Researcher: The target is Darcynin 1, from Pseudomonadota: MSQRHTFFMMLRSAADWLKLGRAERQRFLAEQVRPVFARYPAVTMRFYDAEAFSGRCTDIAVFETTDLKAYTFLIDGLRDTPFFSHPYFEVLDIVPAVEEGYVAYDRAHGVSADGAGGD

The starting design is an 81-residue minibinder: GDDDREELSELLDALLDPESAEELEEAYKDLKKYYKRIKKRQKKELGDTKKGKWWARFKQWLLKAFEQYYLFQMEEFEAAS

Folding the sequences together gives this model.
Amino acid sequence: MSQRHTFFMMLRSAADWLKLGRAERQRFLAEQVRPVFARYPAVTMRFYDAEAFSGRCTDIAVFETTDLKAYTFLIDGLRDTPFFSHPYFEVLDIVPAVEEGYVAYDRAHGVSADGAGGD
Amino acid sequence: GDDDREELSELLDALLDPESAEELEEAYKDLKKYYKRIKKRQKKELGDTKKGKWWARFKQWLLKAFEQYYLFQMEEFEAAS
């Protein structure tokens, strides 16, 4: 069963990241971060600037995959780069989620796909 | 190293494709033991350096994410049985 998993990673940018110029950030991401993602193409990531809307985090990275093993090794790989090891970003929390989990629950218990019943 | 990666791969295979709730529970316990051992080794090798503390914290975050996966999957087993 190809369950799609989503991981919401709450991040805080570190002072050393903020000291980098835009060109330095671009080069770092291209040379040290992007290759890690290229090794695990089953995982997609979207990066969100949250600073204007949250006092708790500066950014949110959202990872999606049906391959949790690829996610695990992707994160291990990212941890070895300065992205997390320097660090340039601190991980505040990781929240795992399953898209529309109630649909899978309803199917397992014989409930119609368009049923109005909530839990 | 390479041996640790292979061990983790086997543990994750067991966790992600269990045949029963009992196998899921045992795989999760083994994963916790794996990360506890790795955390202890890395603390010993890296000490209280900034990198060592960050690495130890990150292993805990990853284990916490798999705890949520375990709880979700256990509920799926209970619903299916």
């Amino acid at each position: 069963m190809s369950q799609r998993h989503t991981f919401f990673m709450m991040l805080r940018s570190a002072a050393d990241w903020l000291k980098l110029g835009r060109a330095e950030r671009q080069r770092f991401l291209a040379e040290q971060v992007r290759p890690v993602f290229a090794r695990y193409p089953a995982v997609t990531m979207r990066f969100y600037d949250a600073e204007a809307f949250s006092g708790r985090c500066t950014d949110i990275a959202v990872f999606e995959t049906t391959d949790l093993k690829a996610y695990t090794f992707l994160i291990d790989g990212l941890r070895d780069t300065p992205f997390f090891s320097h660090p340039y970003f601190e991980v505040l929390d990781i929240v795992p989620a399953v898209e529309e989990g109630y649909v899978a629950y309803d199917r397992a218990h014989g409930v119609s796909a368009d049923g109005a019943g909530g839990d | 190293g390479d041996d640790d990666r292979e061990e983790l791969s086997e543990l994750l295979d067991a966790l992600l494709d269990p045949e029963s709730a009992e196998e899921l529970e045992e795989a999760y316990k083994d994963l916790k033991k794996y990360y506890k051992r790795i955390k202890k080794r890395q603390k010993k090798e890296l000490g209280d350096t900034k990198k060592g503390k960050w690495w130890a914290r990150f292993k805990q975050w990853l284990l916490k994410a798999f705890e949520q996966y375990y709880l979700f999957q256990m509920e799926e087993f209970e619903a299916a049985s």

How does it sit on the target?

Modeller: Every structure and outcome here is computed, and none comes from an assay. The binder lays helices 1 and 3 against the target. On helix 1, Leu8, Leu12 and Leu16 cover the target's Leu68, Lys69, Thr72 and Phe73. On helix 3, Trp54, Trp55 and Phe58 lie around target Arg79 and Phe84, while Trp61 and Gln68 follow the target strand from Val91 to Pro96. Each step is compared with the reference, meaning the best design so far.

Researcher: What does F66A do?

Modeller: Binder Phe66, on helix 3, only grazes target Leu68 and Thr72. The alanine variant underperforms in silico and is dropped. It has no reliable pose; the ring may fill space or support its helix more than those light contacts suggest.

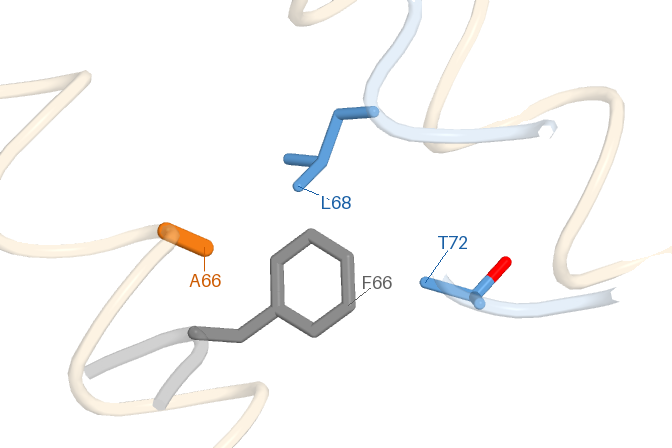
F66A beside target Leu68 and Thr72, with the old side chain gray, the new one orange and target residues blue. These views use one predicted model apiece and draw its polar contacts as dashes; the text follows the consensus of the predictions, so the two can differ.

Researcher: And L12I+K59R+F66L?

Modeller: Binder Leu12 rests on target Lys69 and Thr72, binder Lys59 forms a salt bridge with target Asp76 near Arg79, and binder Phe66 makes the same glancing contacts. Predicted binding is reduced, so the reference stands. The binder cannot be placed with confidence. These changes preserve chemical character, which suggests shape matters, but none can be singled out.

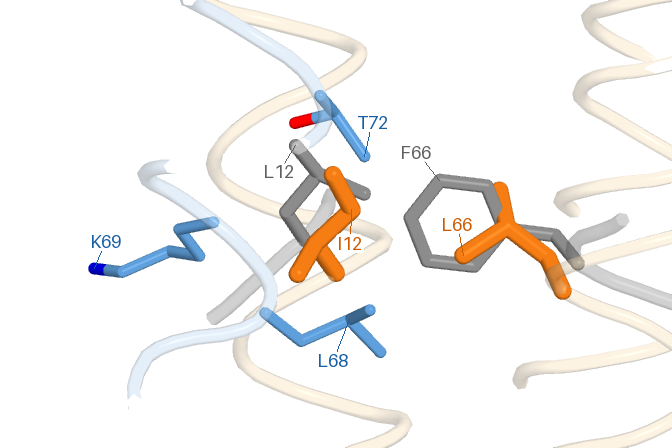
L12I and F66L with target Leu68, Lys69 and Thr72.

Researcher: What about Y35H, on helix 2?

Modeller: Binder Tyr35 just brushes target Thr72. Histidine is computed to be unfavorable and is not kept. No dependable pose emerges, and so faint a contact does not explain why.

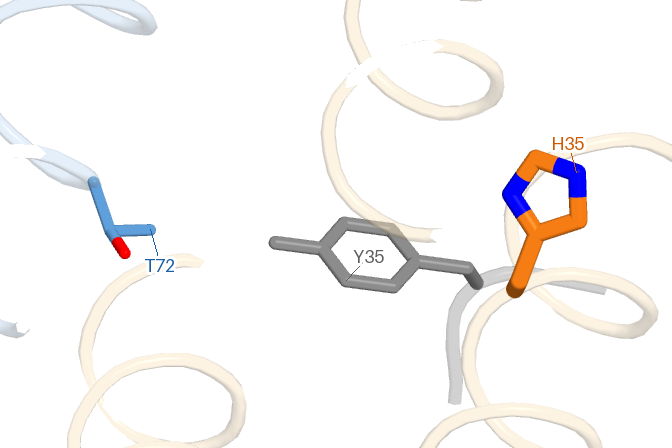
Y35H near target Thr72, with the variant laid onto the earlier pose.

Researcher: How does D13L fare?

Modeller: Binder Asp13, on helix 1, makes a salt bridge with target Lys69. The variant is predicted to bind more weakly and is set aside. Its placement is uncertain, plausibly because leucine cannot pair with the lysine's positive charge.

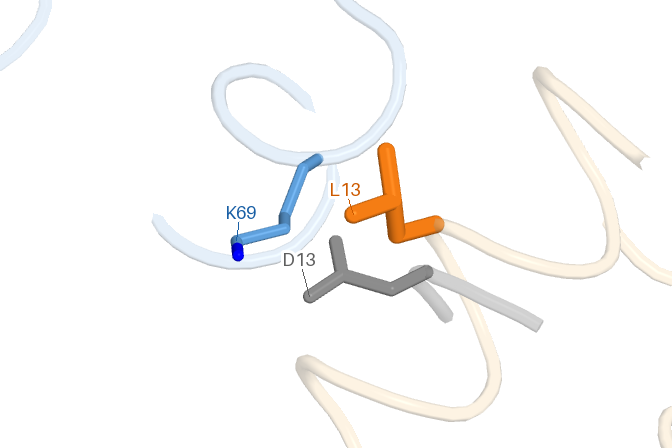
D13L beside target Lys69, with the variant laid onto the earlier pose.

Researcher: What happens with Q68L?

Modeller: Binder Gln68, on helix 3, lies against target Pro96. Predicted binding is improved, and this becomes the reference. The leucine covers target Pro96 and Ala97, and binder Trp54 gains contact with target Arg79. A nonpolar side chain probably suits proline and alanine better than an amide does.

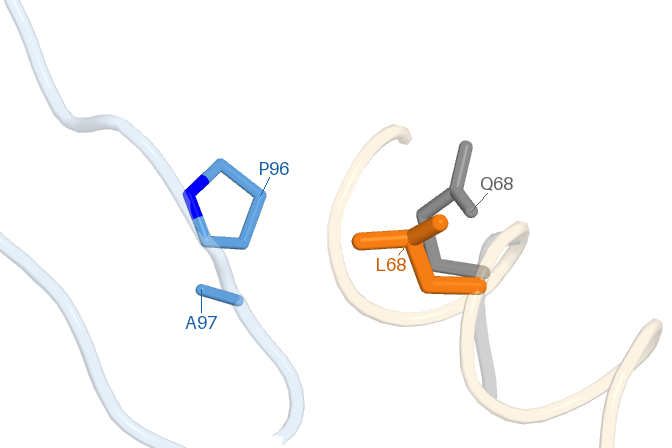
Q68L with target Pro96 and Ala97, with the old binder laid onto the new pose.

Researcher: And E76S?

Modeller: Binder Glu76, late in helix 3, skims target Met1 and Ala108. The change is predicted to diminish binding, so glutamate stays. Serine makes no lasting contact, though that small loss hardly explains the result; its lower helix propensity might contribute.

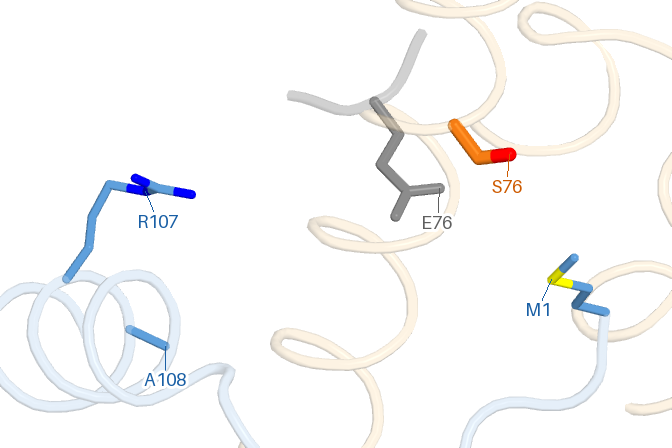
E76S with target Met1, Arg107 and Ala108.

Researcher: What of L8M+L16E, both on helix 1?

Modeller: Binder Leu8 sits on target Phe73, and binder Leu16 on target Leu68 and Lys69. The pair underperforms in silico and is discarded. There is no trustworthy pose. Burying glutamate against a leucine could be costly even with a lysine nearby, but the methionine may share the blame.

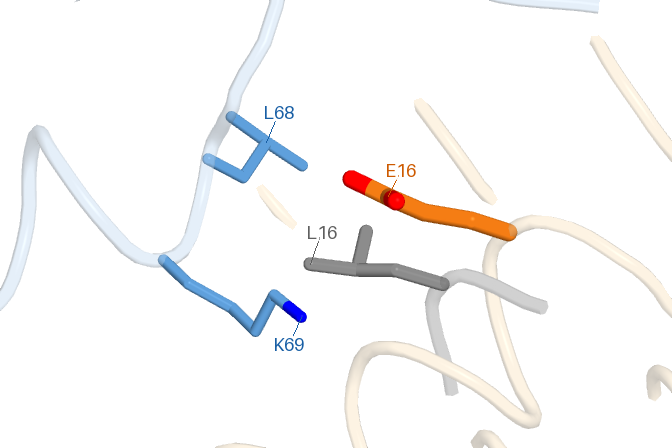
L16E beside target Leu68 and Lys69.

Researcher: How about F66L+F72M?

Modeller: In the reference, binder Phe66 leans on target Leu68, and binder Phe72, further along helix 3, on target Val98 and Gly101. Predicted binding is reduced, and neither change is kept. Binder Leu66 scarcely reaches target Thr72, and binder Met72 retains only target Val98. Thinner packing at either site may outweigh contacts gained elsewhere.

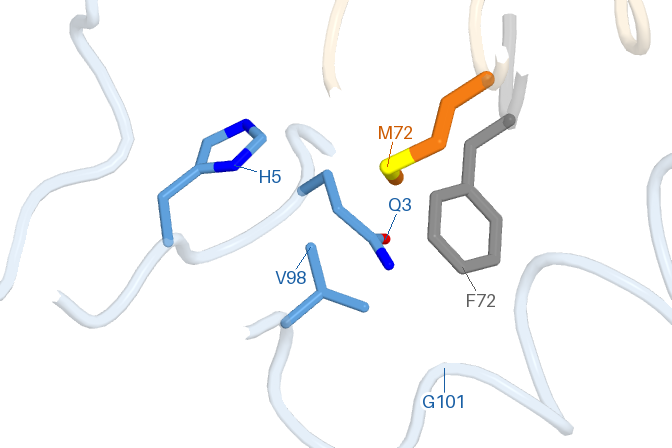
F72M with target Gln3, His5, Val98 and Gly101.

Researcher: What does L16A+L62K+K64F give?

Modeller: Binder Leu16 covers target Leu68 and Lys69. On helix 3, binder Leu62 meets target Tyr71 and Thr72, and binder Lys64 grazes target Pro96. The combination is computed to be unfavorable and is dropped. Its pose is unresolved. Lost packing at binder position 16 or a buried charge at 62 could be responsible, but this step cannot separate the changes.

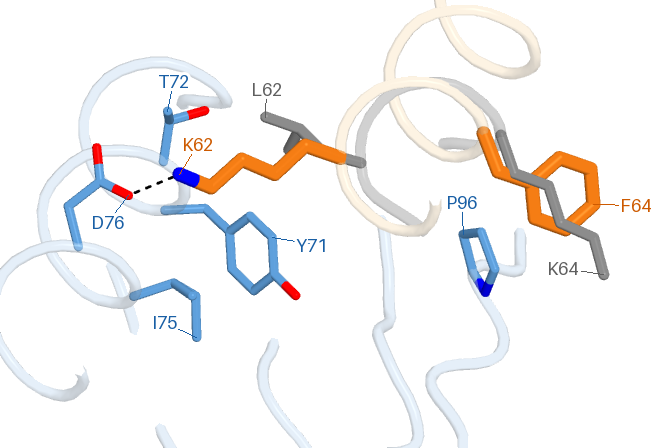
L62K and K64F with target Tyr71, Thr72, Ile75, Asp76 and Pro96.

Researcher: And F72A alone?

Modeller: Binder Phe72 lies over target Val98 and Gly101. This variant is predicted to bind more weakly, so the reference holds. Alanine has no persistent contact, and the pose shifts. The position seems to need enough side chain to reach the valine.

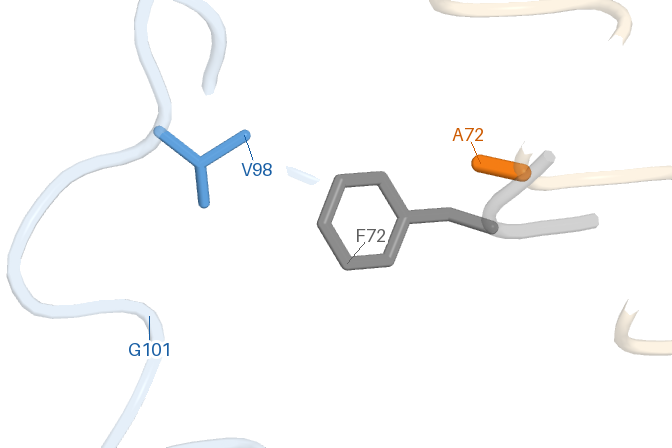
F72A beside target Val98 and Gly101.

Researcher: What about W55F?

Modeller: Binder Trp55, early in helix 3, rests against target Arg79. Phenylalanine outperforms it in silico and is carried forward. The arginine contact persists, while binder Phe66 moves from target Leu68 to Thr72 and binder Trp54 loses target Val91. Either ring can lie against arginine; the smaller may fit more easily, though the contacts give no clear reason.

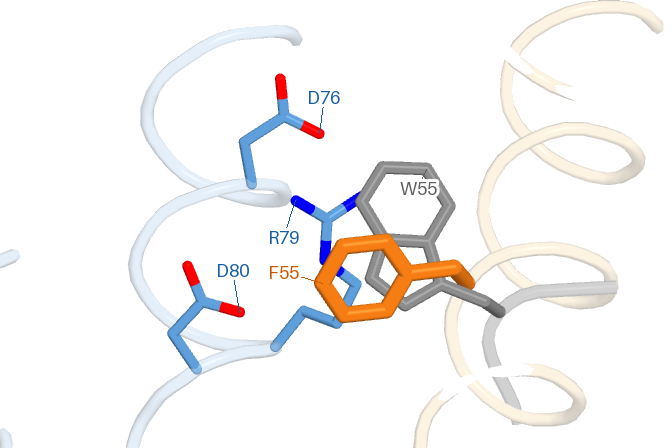
W55F with target Asp76, Arg79 and Asp80.

Researcher: How does F58Q+A65S do?

Modeller: On helix 3, binder Phe58 nestles among target Ile75, Arg79 and Phe84, and binder Ala65 touches target Phe7. The pair is predicted to diminish binding and is left behind. The glutamine hydrogen-bonds to target Asp76 and Arg79, and the serine stays on Phe7, but binder Leu62 loses target Tyr71 and binder Leu68 loses target Pro96. The new polar bonds probably do not repay the lost nonpolar packing.

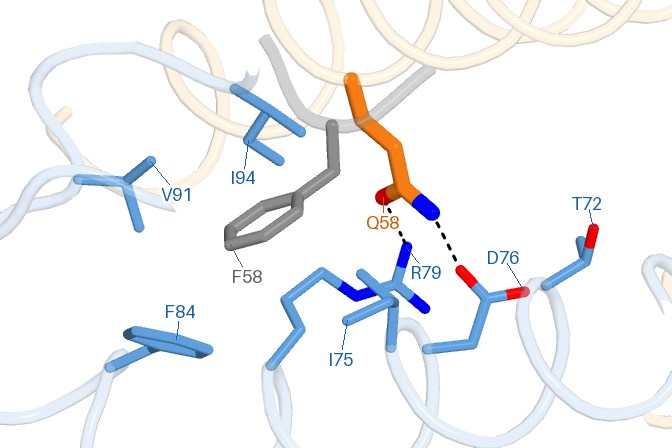
F58Q amid target residues including Ile75, Asp76, Arg79 and Phe84.

Researcher: And F55W+L68N+E75A?

Modeller: Binder Phe55 contacts target Arg79, binder Leu68 spans target Pro96, Ala97 and Val98, and binder Glu75 has no regular partner. Predicted binding is greatly reduced, so all are rejected. Tryptophan still meets Arg79, neither asparagine nor alanine holds a contact, and binder Phe72 loses target Gly101. Giving up both earlier gains probably matters, although the individual shares are unknown.

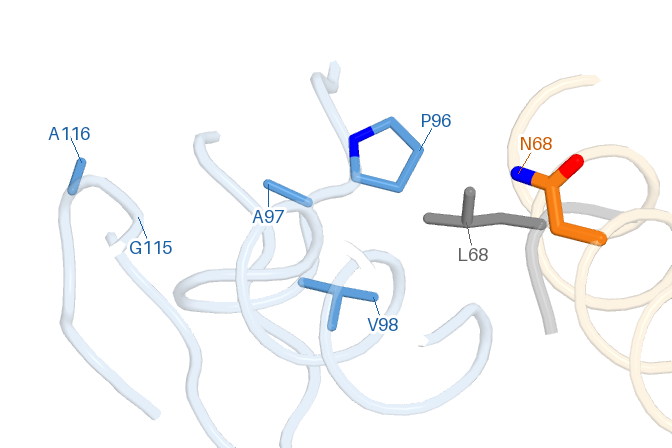
L68N with target residues including Pro96, Ala97 and Val98.

Researcher: What does W61K do?

Modeller: Binder Trp61 lies across target Val91, Asp93 and Ile94 and hydrogen-bonds to Asp93. The lysine variant is predicted to bind far more weakly, and tryptophan stays. No convincing pose is found. Lysine might pair with the aspartate, but it presumably cannot replace a broad ring covering the strand.

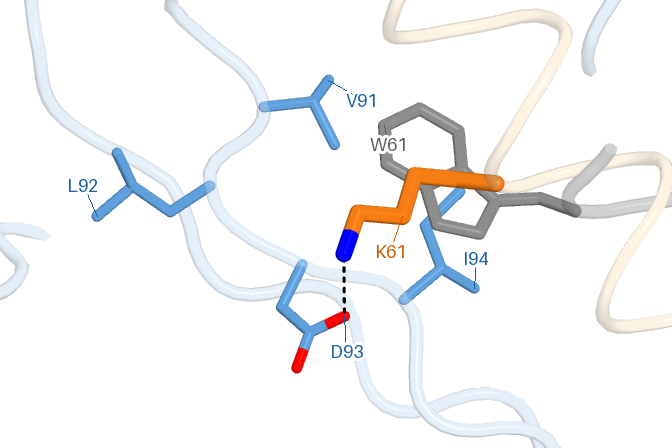
W61K beside target Val91, Leu92, Asp93 and Ile94.

Researcher: What about L71K?

Modeller: Binder Leu71, on helix 3, has no consistent contact with the target. Predicted binding is essentially unchanged, and the reference remains. Lysine finds no partner either, which may be why its charge is tolerated despite some reshuffling of nearby contacts.

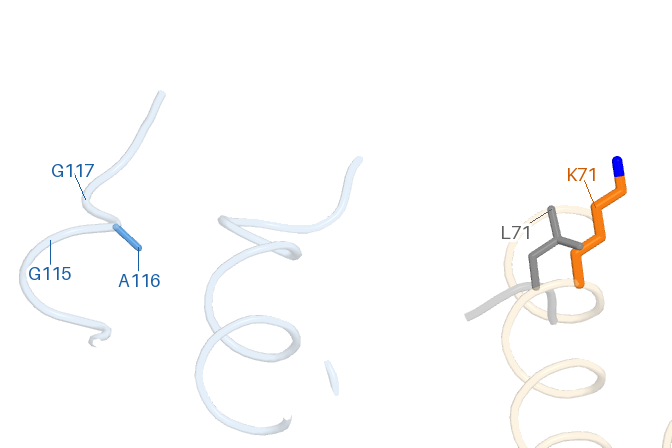
L71K with target Gly115, Ala116 and Gly117.

Researcher: How does W54I+L62Q+F72L fare?

Modeller: Binder Trp54 lies on target Phe84 and Ser85, hydrogen-bonding to the backbone of Phe84. Binder Leu62 touches target Tyr71, Thr72 and Ile75, and binder Phe72 covers target Val98 and Gly101. Together the changes are predicted to boost binding, giving a new reference. The isoleucine meets target Pro87, the glutamine touches and hydrogen-bonds to target Thr72, and the leucine keeps target Val98. Binder Phe58 also gains target Val91. A neutral polar partner for the threonine may help, but no single change can take the credit.

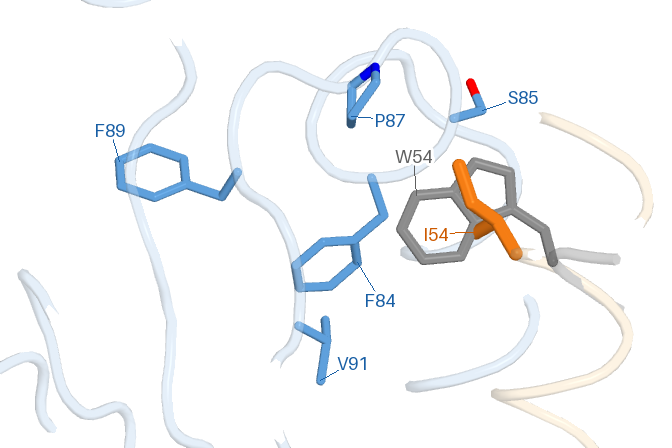
W54I with target Phe84, Ser85, Pro87, Phe89 and Val91.

Researcher: And Y34F+G52Y?

Modeller: Neither binder Tyr34, on helix 2, nor Gly52, on helix 3, stays in touch with the target. The variant is predicted to bind more tightly and becomes the reference. The new residues also lack stable contacts. Binder Gln62 now hydrogen-bonds to target Asp76 and the backbone of Thr72, while it and binder Phe66 stop packing against that threonine. The effect may be indirect, perhaps through a steadier helix once glycine is replaced.

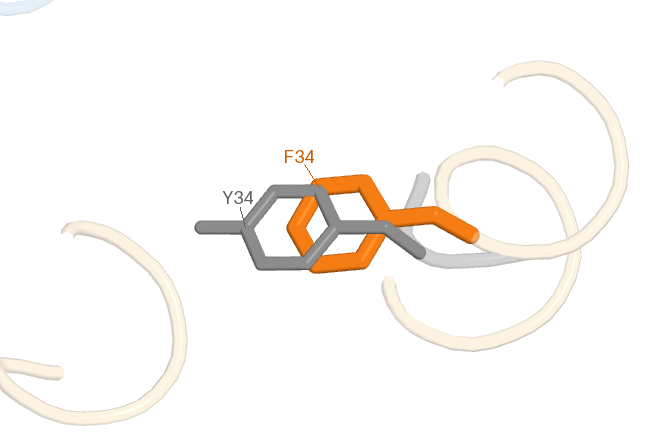
Y34F, with no target residue close enough to be drawn.

Researcher: What does R37K do?

Modeller: Binder Arg37, on helix 2, has no lasting target contact. Predicted binding is about the same, so arginine is retained. Lysine likewise makes none, and it keeps the charge, which probably explains the indifference.

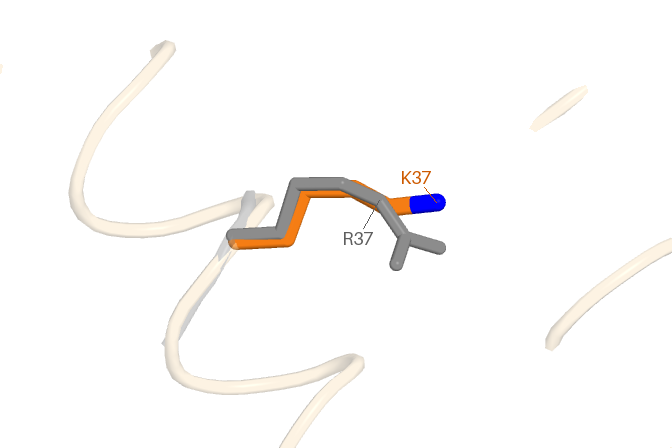
R37K, with no target residue near enough to show.

Researcher: And A21E+R57Q?

Modeller: Binder Ala21, on helix 2, has no settled target partner, while binder Arg57, on helix 3, hydrogen-bonds to the backbone of target Leu92. The pair underperforms in silico and is not adopted. Neither new residue holds onto the target; binder Phe58 gains target Ile94, and binder Leu16 loses target Lys69. The missing backbone bond is a plausible cause, though it is not isolated.

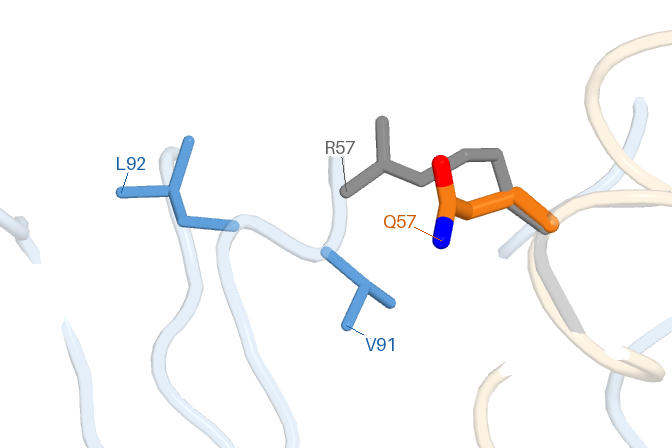
R57Q beside target Val91 and Leu92.

Researcher: Which design is best overall?

Modeller: The one carrying Y34F+G52Y+W54I+W55F+L62Q+Q68L+F72L. It is predicted to bind far more tightly than the start, with a confidently modelled interface. Its sequence is: GDDDREELSELLDALLDPESAEELEEAYKDLKKFYKRIKKRQKKELGDTKKYKIFARFKQWQLKAFELYYLLQMEEFEAAS

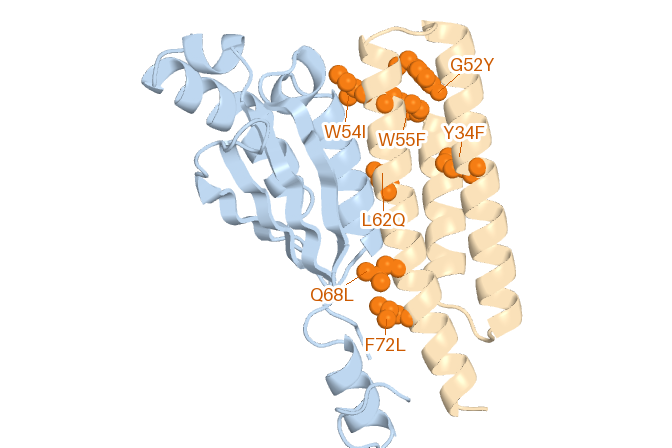
The whole final complex, with the target pale blue, the binder pale orange and side chains that differ from the start as orange spheres.

Researcher: What does this target want from a binder?

Modeller: The predictions favor nonpolar packing bordered by well-placed polar partners. Along the target strand, that means a broad tryptophan at binder position 61, leucine at 68 over target Pro96 and Ala97, and a side chain at binder position 72 long enough to reach target Val98, such as leucine or phenylalanine. Around target Arg79, they favor binder Phe55 over tryptophan and, on evidence from a combined change, keeping Phe58.

On helix 1, they favor binder Asp13 opposite target Lys69. The best design also keeps binder leucines at 8, 12 and 16, although these change only in combinations. The same caution applies to its polar links from helix 3: Arg57 to the backbone of target Leu92, Lys59 to target Asp76, and Gln62 to target Thr72 and Asp76.

In the binder, lysine appears tolerated at 37 and 71, but light contact does not make a position free to change, as Tyr35, Phe66 and Glu76 show. The predictions argue against alanine at 66 or 72, leucine at 13, and polar replacements at 58 or 68 in the combinations tried. Among single changes, they weigh most heavily against trading Trp61 for lysine.